Student: A glutamate stands out in this site, its negative charge set among the hydrophobic side chains of a helix. The target is a carrier domain-containing protein from Streptomyces, possibly just one domain of it, and the binder is an antibody Fv.

Target: MNIREEVVTVLRGIGFRDDELTDGTVLAADLGIDSTELVEIVVALEQHFGIRVDMDEEGAFRTFGDLVACADRLMSVREG

Starting design: VH: QVQLQQSGPELEKPGASVKISCKASGYTYTYYRINWVKQSHGKSLEWIGLISTLLDVASYNQKFRGKATLTVDKSSSTAYMDLLSLTSEDSAVYFCARHGFGRKARIYWGSGTPVTVSS VL: DIELTQSPAIMSASPGEKVTMTCSASSSDIYIHWYQQKSGTSPKRWIYDTSNLVSGVPGRFSGSGSGNSYSLTISSVEAEDDATYYCQQQNDYTWTFGSGTKVEIK

A model of the two together, with the target as the first chain:
């Protein structure tokens, strides 16, 4: 499983293009994502991967790379 | 071409309820948000609320809680707004606005549904 | 709880004049957009994030501002600019519209 490609798949489903999704892409400034949209996106990732994200423990999701890193970490713990 | 078709004009009596529809054609994104806006007598715009299809969650302007109910039928790409217990103050044109995620997403507006509540 | 105060409520201008309208926000942590609405039509987003023109909007339009004070300027008005202009705050899921500035071209 390629975690990055799966995260891109989820974000494509809500209307983002692959070429605007890089590790440094800032979710709020570059993509215009507000806090309620971020919550929805995180829940969509939980459903996609079968994981549970504690947003208080994970800290702020500032960039696209933060989403990928979170999913990657949680998938490693779940499978380990 | 994305087009939003709203249901036609409504003429109702006080105390009645009405259901306004907003159907999209040509829209390609799987998930979206629909905002609803009220405009009385061609004046200021009032935000009623939104519904998001990602989690099927509606959020409302406090002023419209108990007045408006927002739903979506995703299979028909049609959003609905129910207005309850109509009064003359509910007479207005009601617009739907559909867009993807992010504040930079293109917004597609319906042409508006006039609602007239006779007094 | 964001409040948007637009000024003036109504203005008249002759073709070629420069017009400026203002939008005062009660909070500084907001994204301000501008909409144009012609009589009998739906509103159209005209400017987003303070100063970015929506594709197809004529270059005579500009937006500026920061913090609590924002403006829309038409450098040289044309007859087709006869419309009502609304500022709109978008912060999280909430949309708040100003009361509008009606521009009448004579």
């Amino acid at each position: 499983m390629n975690i990055r490609e799966e995260v891109v798949t989820v974000l494509r489903g809500i209307g983002f293009r692959d070429d605007e999704l890089t590790d440094g892409t800032v979710l709020a400034a570059d993509l215009g994502i507000d806090s309620t949209e971020l919550v929805e996106i995180v829940v969509a990732l939980e459903q996609h991967f079968g994981i549970r994200v504690d947003m208080d423990e994970e800290g702020a999701f500032r960039t696209f790379g933060d989403l990928v890193a979170c999913a990657d970490r949680l998938m490693s713990v779940r499978e380990g | 071409q994305v087009q939003l078709q709203q249901s036609g004009p409504e003429l109702e009596k006080p105390g009645a309820s009405v259901k306004i529809s907003c159907k999209a054609s040509g829209y390609t994104y799987t998930y979206y948000r629909i905002n609803w806006v009220k405009q009385s007598h061609g004046k200021s715009l009032e935000w009623i609320g939104l519904i998001s299809t990602l989690l099927d969650v509606a959020s409302y302007n406090q002023k419209f809680r108990g007045k408006a109910t927002l739903t979506v039928d995703k299979s028909s790409s049609t959003a609905y707004m129910d207005l309850l217990s109509l009064t003359s103050e509910d007479s207005a044109v009601y617009f739907c606005a559909r867009h993807g995620f992010g504040r930079k997403a293109r917004i597609y507006w319906g042409s508006g549904t006039p609602v007239t509540v006779s007094s | 709880d964001i409040e948007l105060t637009q000024s003036p409520a109504i203005m008249s201008a002759s073709p070629g004049e420069k017009v400026t309208m203002t939008c005062s926000a009660s909070s500084s942590d907001i994204y301000i957009h501008w909409y144009q609405q012609k009589s009998g039509t739906s509103p159209k987003r005209w400017i987003y994030d303070t100063s970015n023109l929506v594709s197809g909007v004529p270059g005579r339009f500009s937006g500026s501002g920061s913090g609590n004070s924002y403006s829309l300027t038409i450098s040289s008005v044309e007859a087709e600019d006869d419309a009502t202009y609304y500022c709109q705050q978008q912060n999280d899921y909430t949309w708040t519209f100003g009361s509008g500035t009606k521009v009448e071209i004579k």

How do they meet?

Tutor: The structures and effects on binding all come from computation, with nothing measured experimentally. Numbering runs sequentially along each chain, following no antibody scheme. Your glutamate is target E40, which hydrogen-bonds to heavy S52 and lies against heavy L54, L55 and F101. Heavy R33 forms salt bridges with it and with target D34 and E37. Heavy residues 29 to 31 meet target G13 to G15, while light D92 and Y93 sit by target D34 to T36.

Student: What happens with heavy R to Y at position 33 and L to Y at position 55?

Tutor: The mutant is predicted to be strongly deleterious. Heavy Y33 rests against target E37 and hydrogen-bonds to E40, but the salt bridges are gone. Heavy Y55 keeps leucine's partners, target E40 and V43. Removing a positive charge from an acidic patch is the likely cost, though the mutations aren't separated.

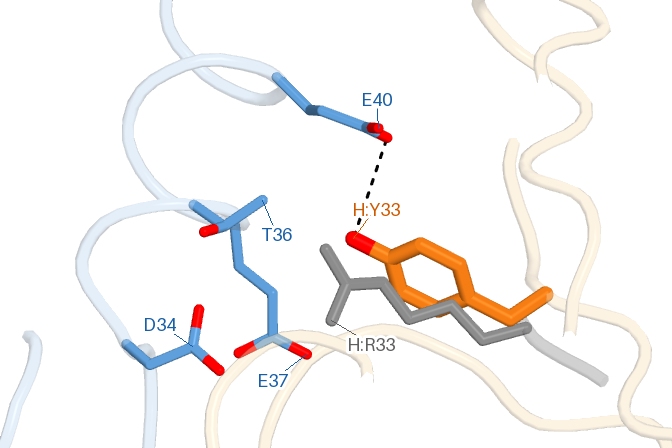
Heavy R to Y at position 33, old side chain gray and new orange, with target D34, T36, E37 and E40 in blue. In every panel, a dashed line is a polar contact in that particular model; the discussion ignores those that don't recur across predictions.

Student: And heavy L to K at position 54, with light D to T at position 92?

Tutor: That ranks far worse. Heavy L54 nestles against target I14, E40 and A44, whereas lysine only grazes Q47. Light T92 gives up aspartate's hydrogen bonding to target S35. Either loss could matter, and a charged side chain seems poorly suited to leucine's largely hydrophobic spot.

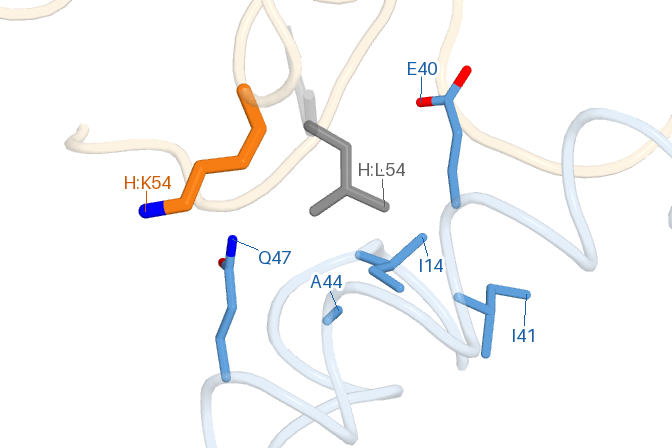
Heavy L to K at position 54, with target I14, E40, A44 and Q47.

Student: What about heavy Y to Q at position 29 and F to N at position 101?

Tutor: The predicted effect is strongly negative. Heavy Q29 still meets target G15 and adds I14. Heavy N101 keeps target I14 and F16 but loses E37 and E40, suggesting that a small polar group cannot fill the ring's place.

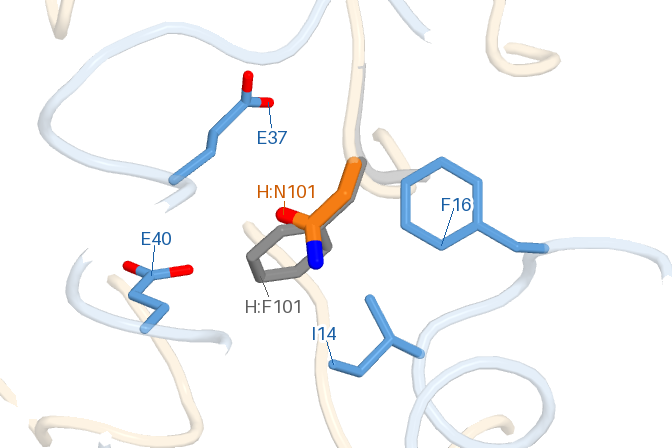
Heavy F to N at position 101, with target I14, F16, E37 and E40.

Student: Suppose the heavy chain takes L to Y at position 55 and F to P at position 101.

Tutor: This is computed to be highly unfavorable. Heavy Y55 again preserves leucine's contacts, while heavy P101 falls short of target E40. Proline may also constrain the loop, but the tyrosine could share the blame.

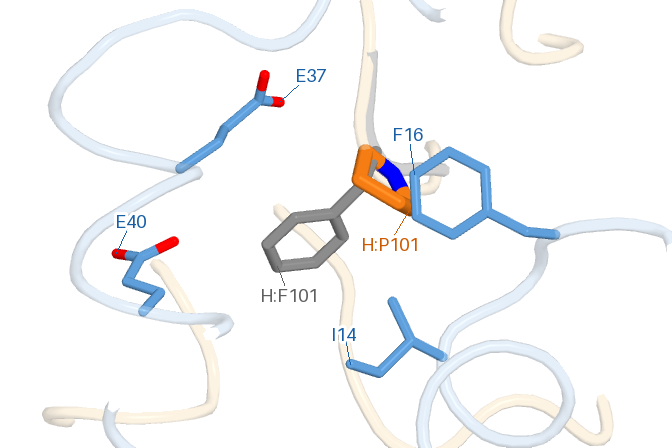
Heavy F to P at position 101, beside target I14, F16, E37 and E40.

Student: How do heavy F to V at position 101 and G to S at position 102 fare?

Tutor: They are predicted to weaken binding greatly. Heavy V101 loses target F16. Heavy S102 picks that residue up, but lacks glycine's backbone hydrogen bond to target E37, possibly a poor exchange.

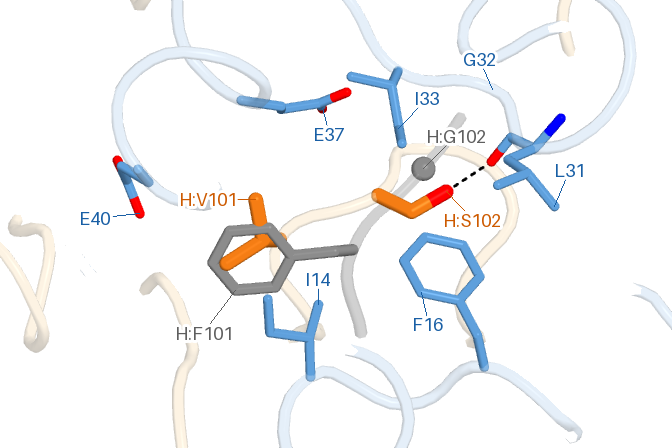
Heavy F to V at position 101 and G to S at position 102, with target I14, F16, E37 and E40.

Student: What does heavy Y to F at position 29 do?

Tutor: It ranks worse. Tyrosine leans on target G15, while phenylalanine, lacking the hydroxyl, finds no lasting partner. Heavy Y32 gains hydrogen bonds to the backbone of target G13 and I14. However, heavy T30 loses its bond to target G13, and heavy R33 its salt bridge to target E37, which may outweigh the gain.

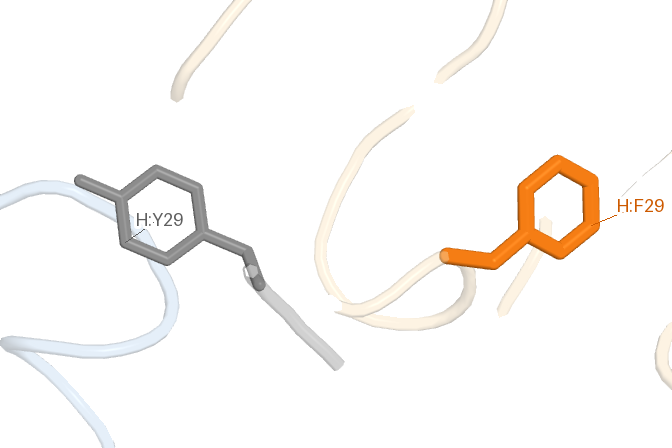
Heavy Y to F at position 29, with the old binder laid onto the new pose.

Student: And heavy F to V at position 101 by itself?

Tutor: The predicted effect is negative. Valine reaches target I14, F16 and E37 but here misses E40, perhaps because it is short. The drop is smaller than with heavy S102 alongside, so that serine appears to add a cost in this setting.

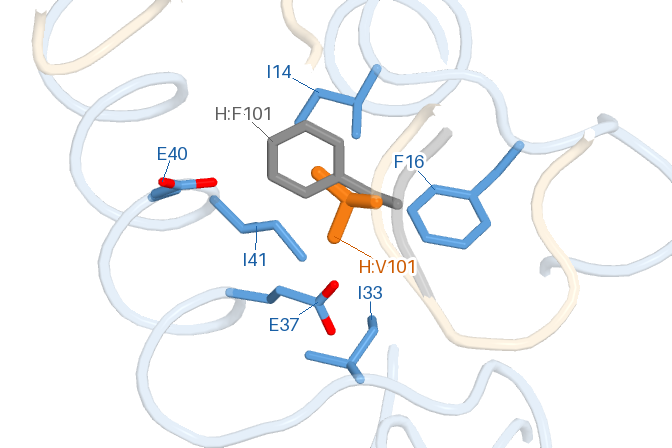
Heavy F to V at position 101, among target I14, F16, E37 and E40.

Student: What about heavy L to W at position 55 and G to W at position 102?

Tutor: The pair is predicted to be severely deleterious. Heavy W55 keeps target V43 but loses E40, and heavy W102 trades the bond to target E37 for contacts with F16 and L31. The antibody shifts, breaking the links from heavy R33 to target E37 and from heavy S52 to target E40. The bulky rings probably don't fit the original arrangement.

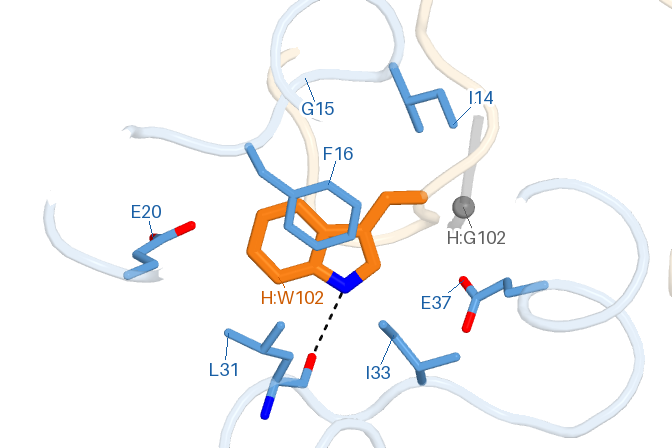
Heavy G to W at position 102 near target F16, L31 and E37, with the old binder overlaid on the new pose.

Student: How about heavy F to L at position 101 with A to Q at position 105?

Tutor: This mutant is predicted to be beneficial and becomes the current lead. Heavy L101 lets go of target F16 but still covers I14, E37 and E40. Heavy Q105 reaches target G15, where alanine has no stable contact. Leucine's fit or glutamine's reach could explain the gain, and both carry forward.

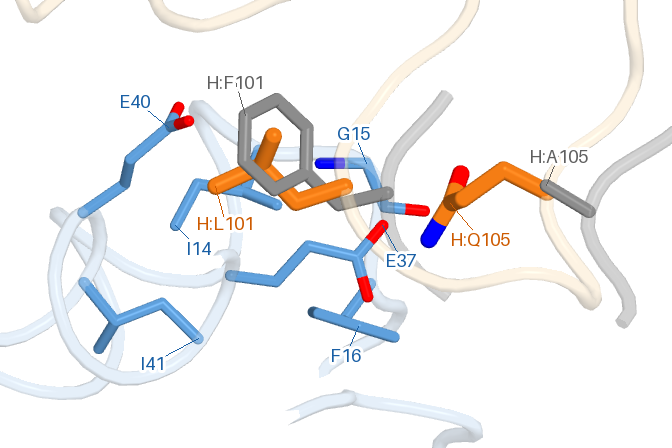
Heavy F to L at position 101 and A to Q at position 105, with target I14, G15, E37 and E40.

Student: From there, what do heavy Y to F at position 31 and G to S at position 102 give?

Tutor: They are predicted to be roughly neutral, so the current lead stays. Heavy F31 still sits against target I14 and A44 but loses the backbone bond to G13. Heavy S102 exchanges the bond to target E37 for bonds to the backbone of L31 and G32. Gains and losses may cancel.

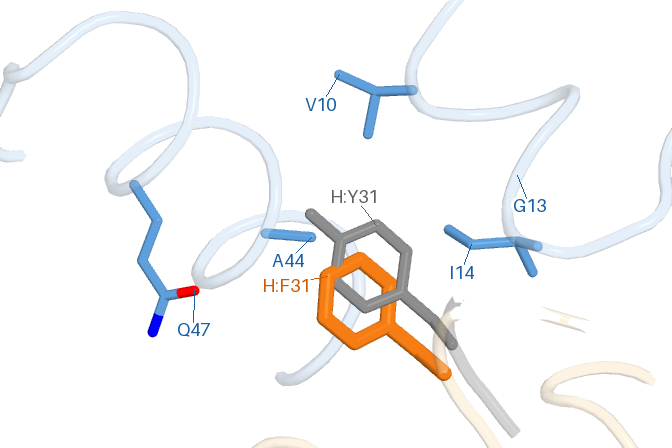
Heavy Y to F at position 31, with target V10, G13, I14 and A44.

Student: And heavy R to P at position 103?

Tutor: That is computed to be unfavorable. Proline still touches target G32, but arginine's backbone hydrogen bond to it disappears, consistent with proline having no amide hydrogen to donate. Neighboring heavy K104 also loses its bond to the backbone of target A29.

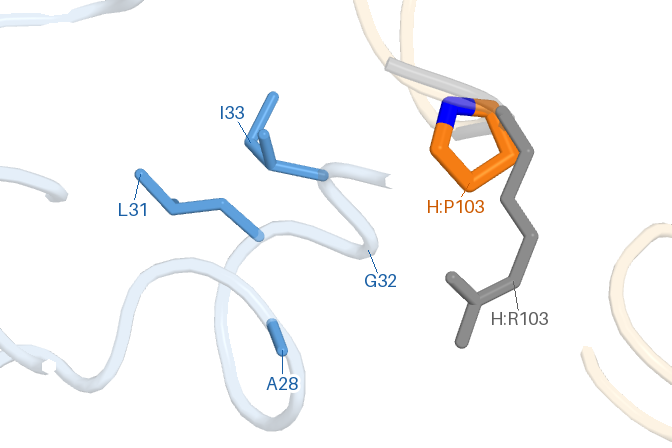
Heavy R to P at position 103, beside target A28, L31, G32 and I33.

Student: What comes of heavy L to I at position 54?

Tutor: It is predicted to strengthen binding and joins the current lead. Isoleucine keeps leucine's contacts with target E40, V43 and A44, and its backbone gains a hydrogen bond to Q47. The two side chains are isomers, so branching nearer the backbone may simply seat the loop better against the helix.

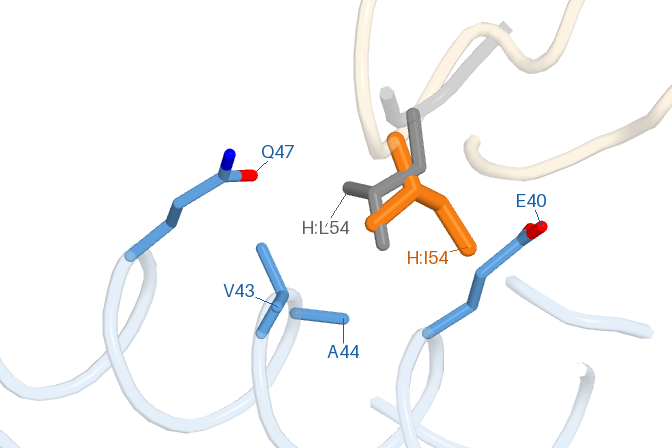
Heavy L to I at position 54, with target E40, V43, A44 and Q47.

Student: Suppose heavy I to L at position 54 comes with G to R at position 100.

Tutor: The mutant ranks far worse than the current lead. Heavy L54 gives up the bond to target Q47. Heavy R100 presses against target I14 and G15, where glycine only skims I14, and heavy T30 and Y31 lose contacts with target G13. Beyond the cost of restoring leucine, arginine may crowd the neighboring loop.

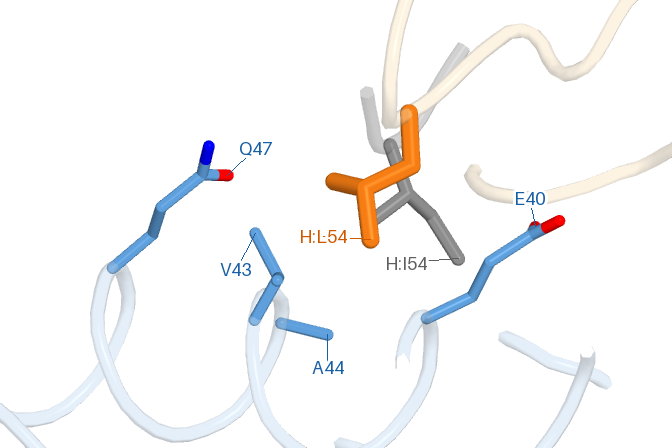
Heavy I to L at position 54, facing target E40, V43, A44 and Q47.

Student: And heavy I to M at position 54?

Tutor: It is predicted to weaken binding. Methionine also meets target E40, V43 and A44, but like leucine it lacks the backbone bond to Q47. Shape seems to matter here as well as hydrophobicity.

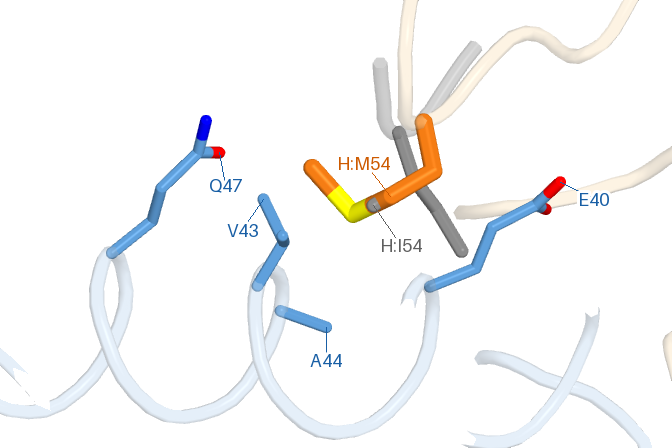
Heavy I to M at position 54, alongside target E40, V43, A44 and Q47.

Student: What about light Q to H at position 90?

Tutor: It ranks about the same and isn't kept. Glutamine and histidine both merely brush target D34 and E37, so there is apparently little to gain or lose.

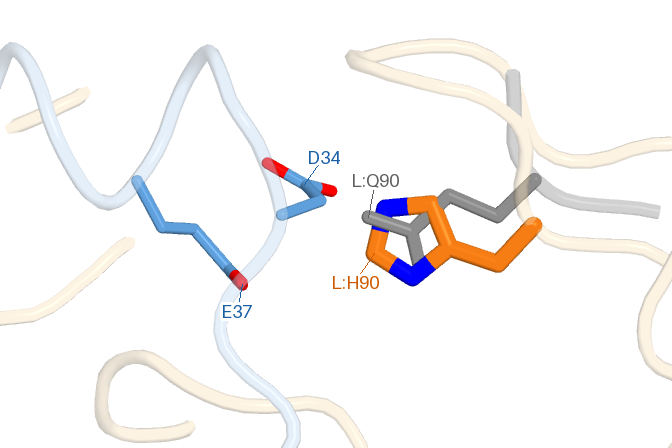
Light Q to H at position 90, with target D34 and E37.

Student: How do heavy G to A at position 100 and L to N at position 101 fare?

Tutor: The predicted effect is sharply negative. Heavy A100 hardly engages the target. Heavy N101 retains target I14 and E37 and even hydrogen-bonds to E40, while heavy Q105 loses target G15. Burying a polar amide may cost more than its new bond repays, though the alanine could contribute.

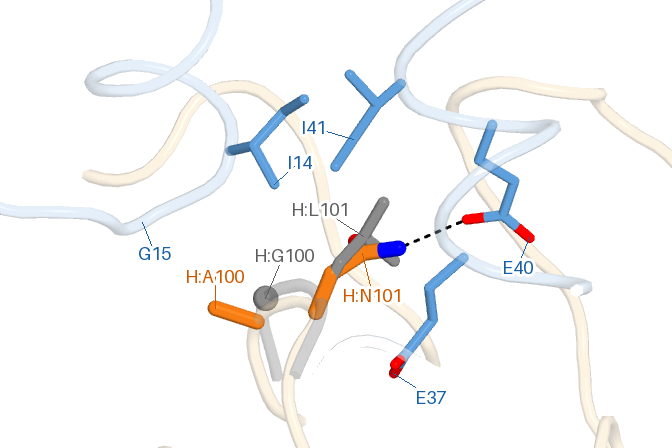
Heavy G to A at position 100 and L to N at position 101, with target I14, G15, E37 and E40.

Student: And heavy Y to F at position 29 with light D to G at position 92?

Tutor: This is computed to be favorable, and both mutations enter the current lead. Heavy F29 leaves target G13, I14 and G15, and heavy Y32 takes over backbone hydrogen bonding there from heavy T30 and Y31. Light G92 has only faint contact with target T36, which aspartate rests against, but removes a negative charge near target D34. Relieved repulsion is plausible, since heavy F29 alone ranks worse in the starting design. The background has changed, though, so glycine cannot take sole credit.

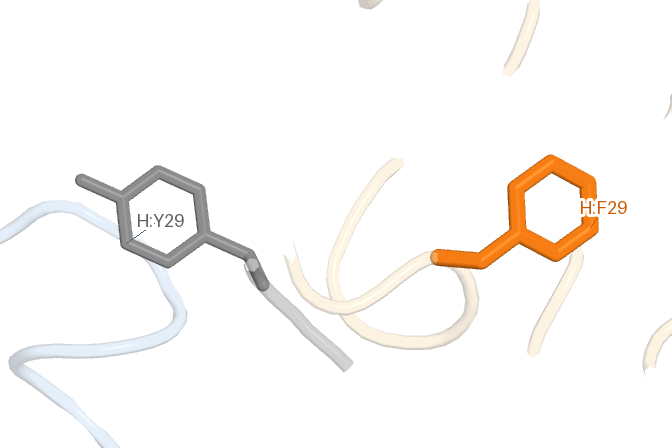
Heavy Y to F at position 29, with the old binder superimposed on the new pose.

Student: Which design ranks best overall?

Tutor: That one, which ranks far better than the start and has a confidently predicted interface. It carries heavy F29, I54, L101 and Q105, plus light G92.

Final design: VH: QVQLQQSGPELEKPGASVKISCKASGYTFTYYRINWVKQSHGKSLEWIGLISTILDVASYNQKFRGKATLTVDKSSSTAYMDLLSLTSEDSAVYFCARHGLGRKQRIYWGSGTPVTVSS VL: DIELTQSPAIMSASPGEKVTMTCSASSSDIYIHWYQQKSGTSPKRWIYDTSNLVSGVPGRFSGSGSGNSYSLTISSVEAEDDATYYCQQQNGYTWTFGSGTKVEIK

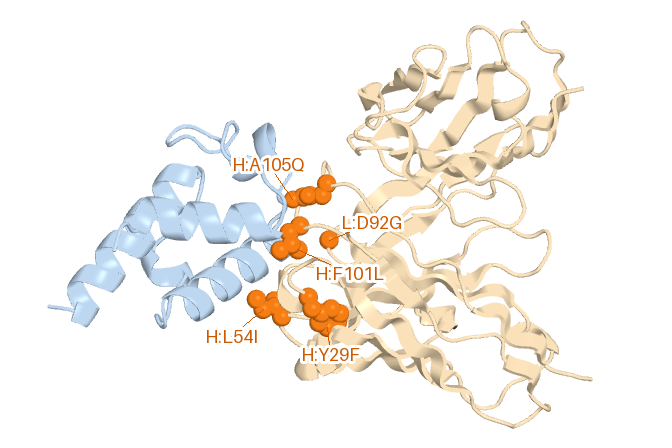
The final complex, target pale blue and binder pale orange, with side chains that differ from the start as orange spheres.

Student: So what does this target want from a binder?

Tutor: The predictions favor medium-sized hydrophobic side chains on its helices: isoleucine at heavy 54 against target E40, V43, A44 and Q47, and leucine at heavy 101 against target I14, E37, E40 and I41, accompanied by heavy Q105 at target G15. They favor keeping positive heavy R33 and polar S52 for the charge of target E40, with heavy L55 beside them. Heavy Y31 and Y32 supply aromatic packing and hydrogen bonds around target G13 and I14, and heavy G102 and R103 bond through their backbones. Light 92 is small and uncharged, a choice supported only together with heavy F29.

They disfavor proline at heavy 103, valine at heavy 101 and methionine at heavy 54. Less certainly, because the evidence comes from paired mutations, they argue against losing the charge at heavy 33, adding one at heavy 54, placing asparagine or proline at heavy 101, and putting bulky replacements at heavy 55, 100 or 102.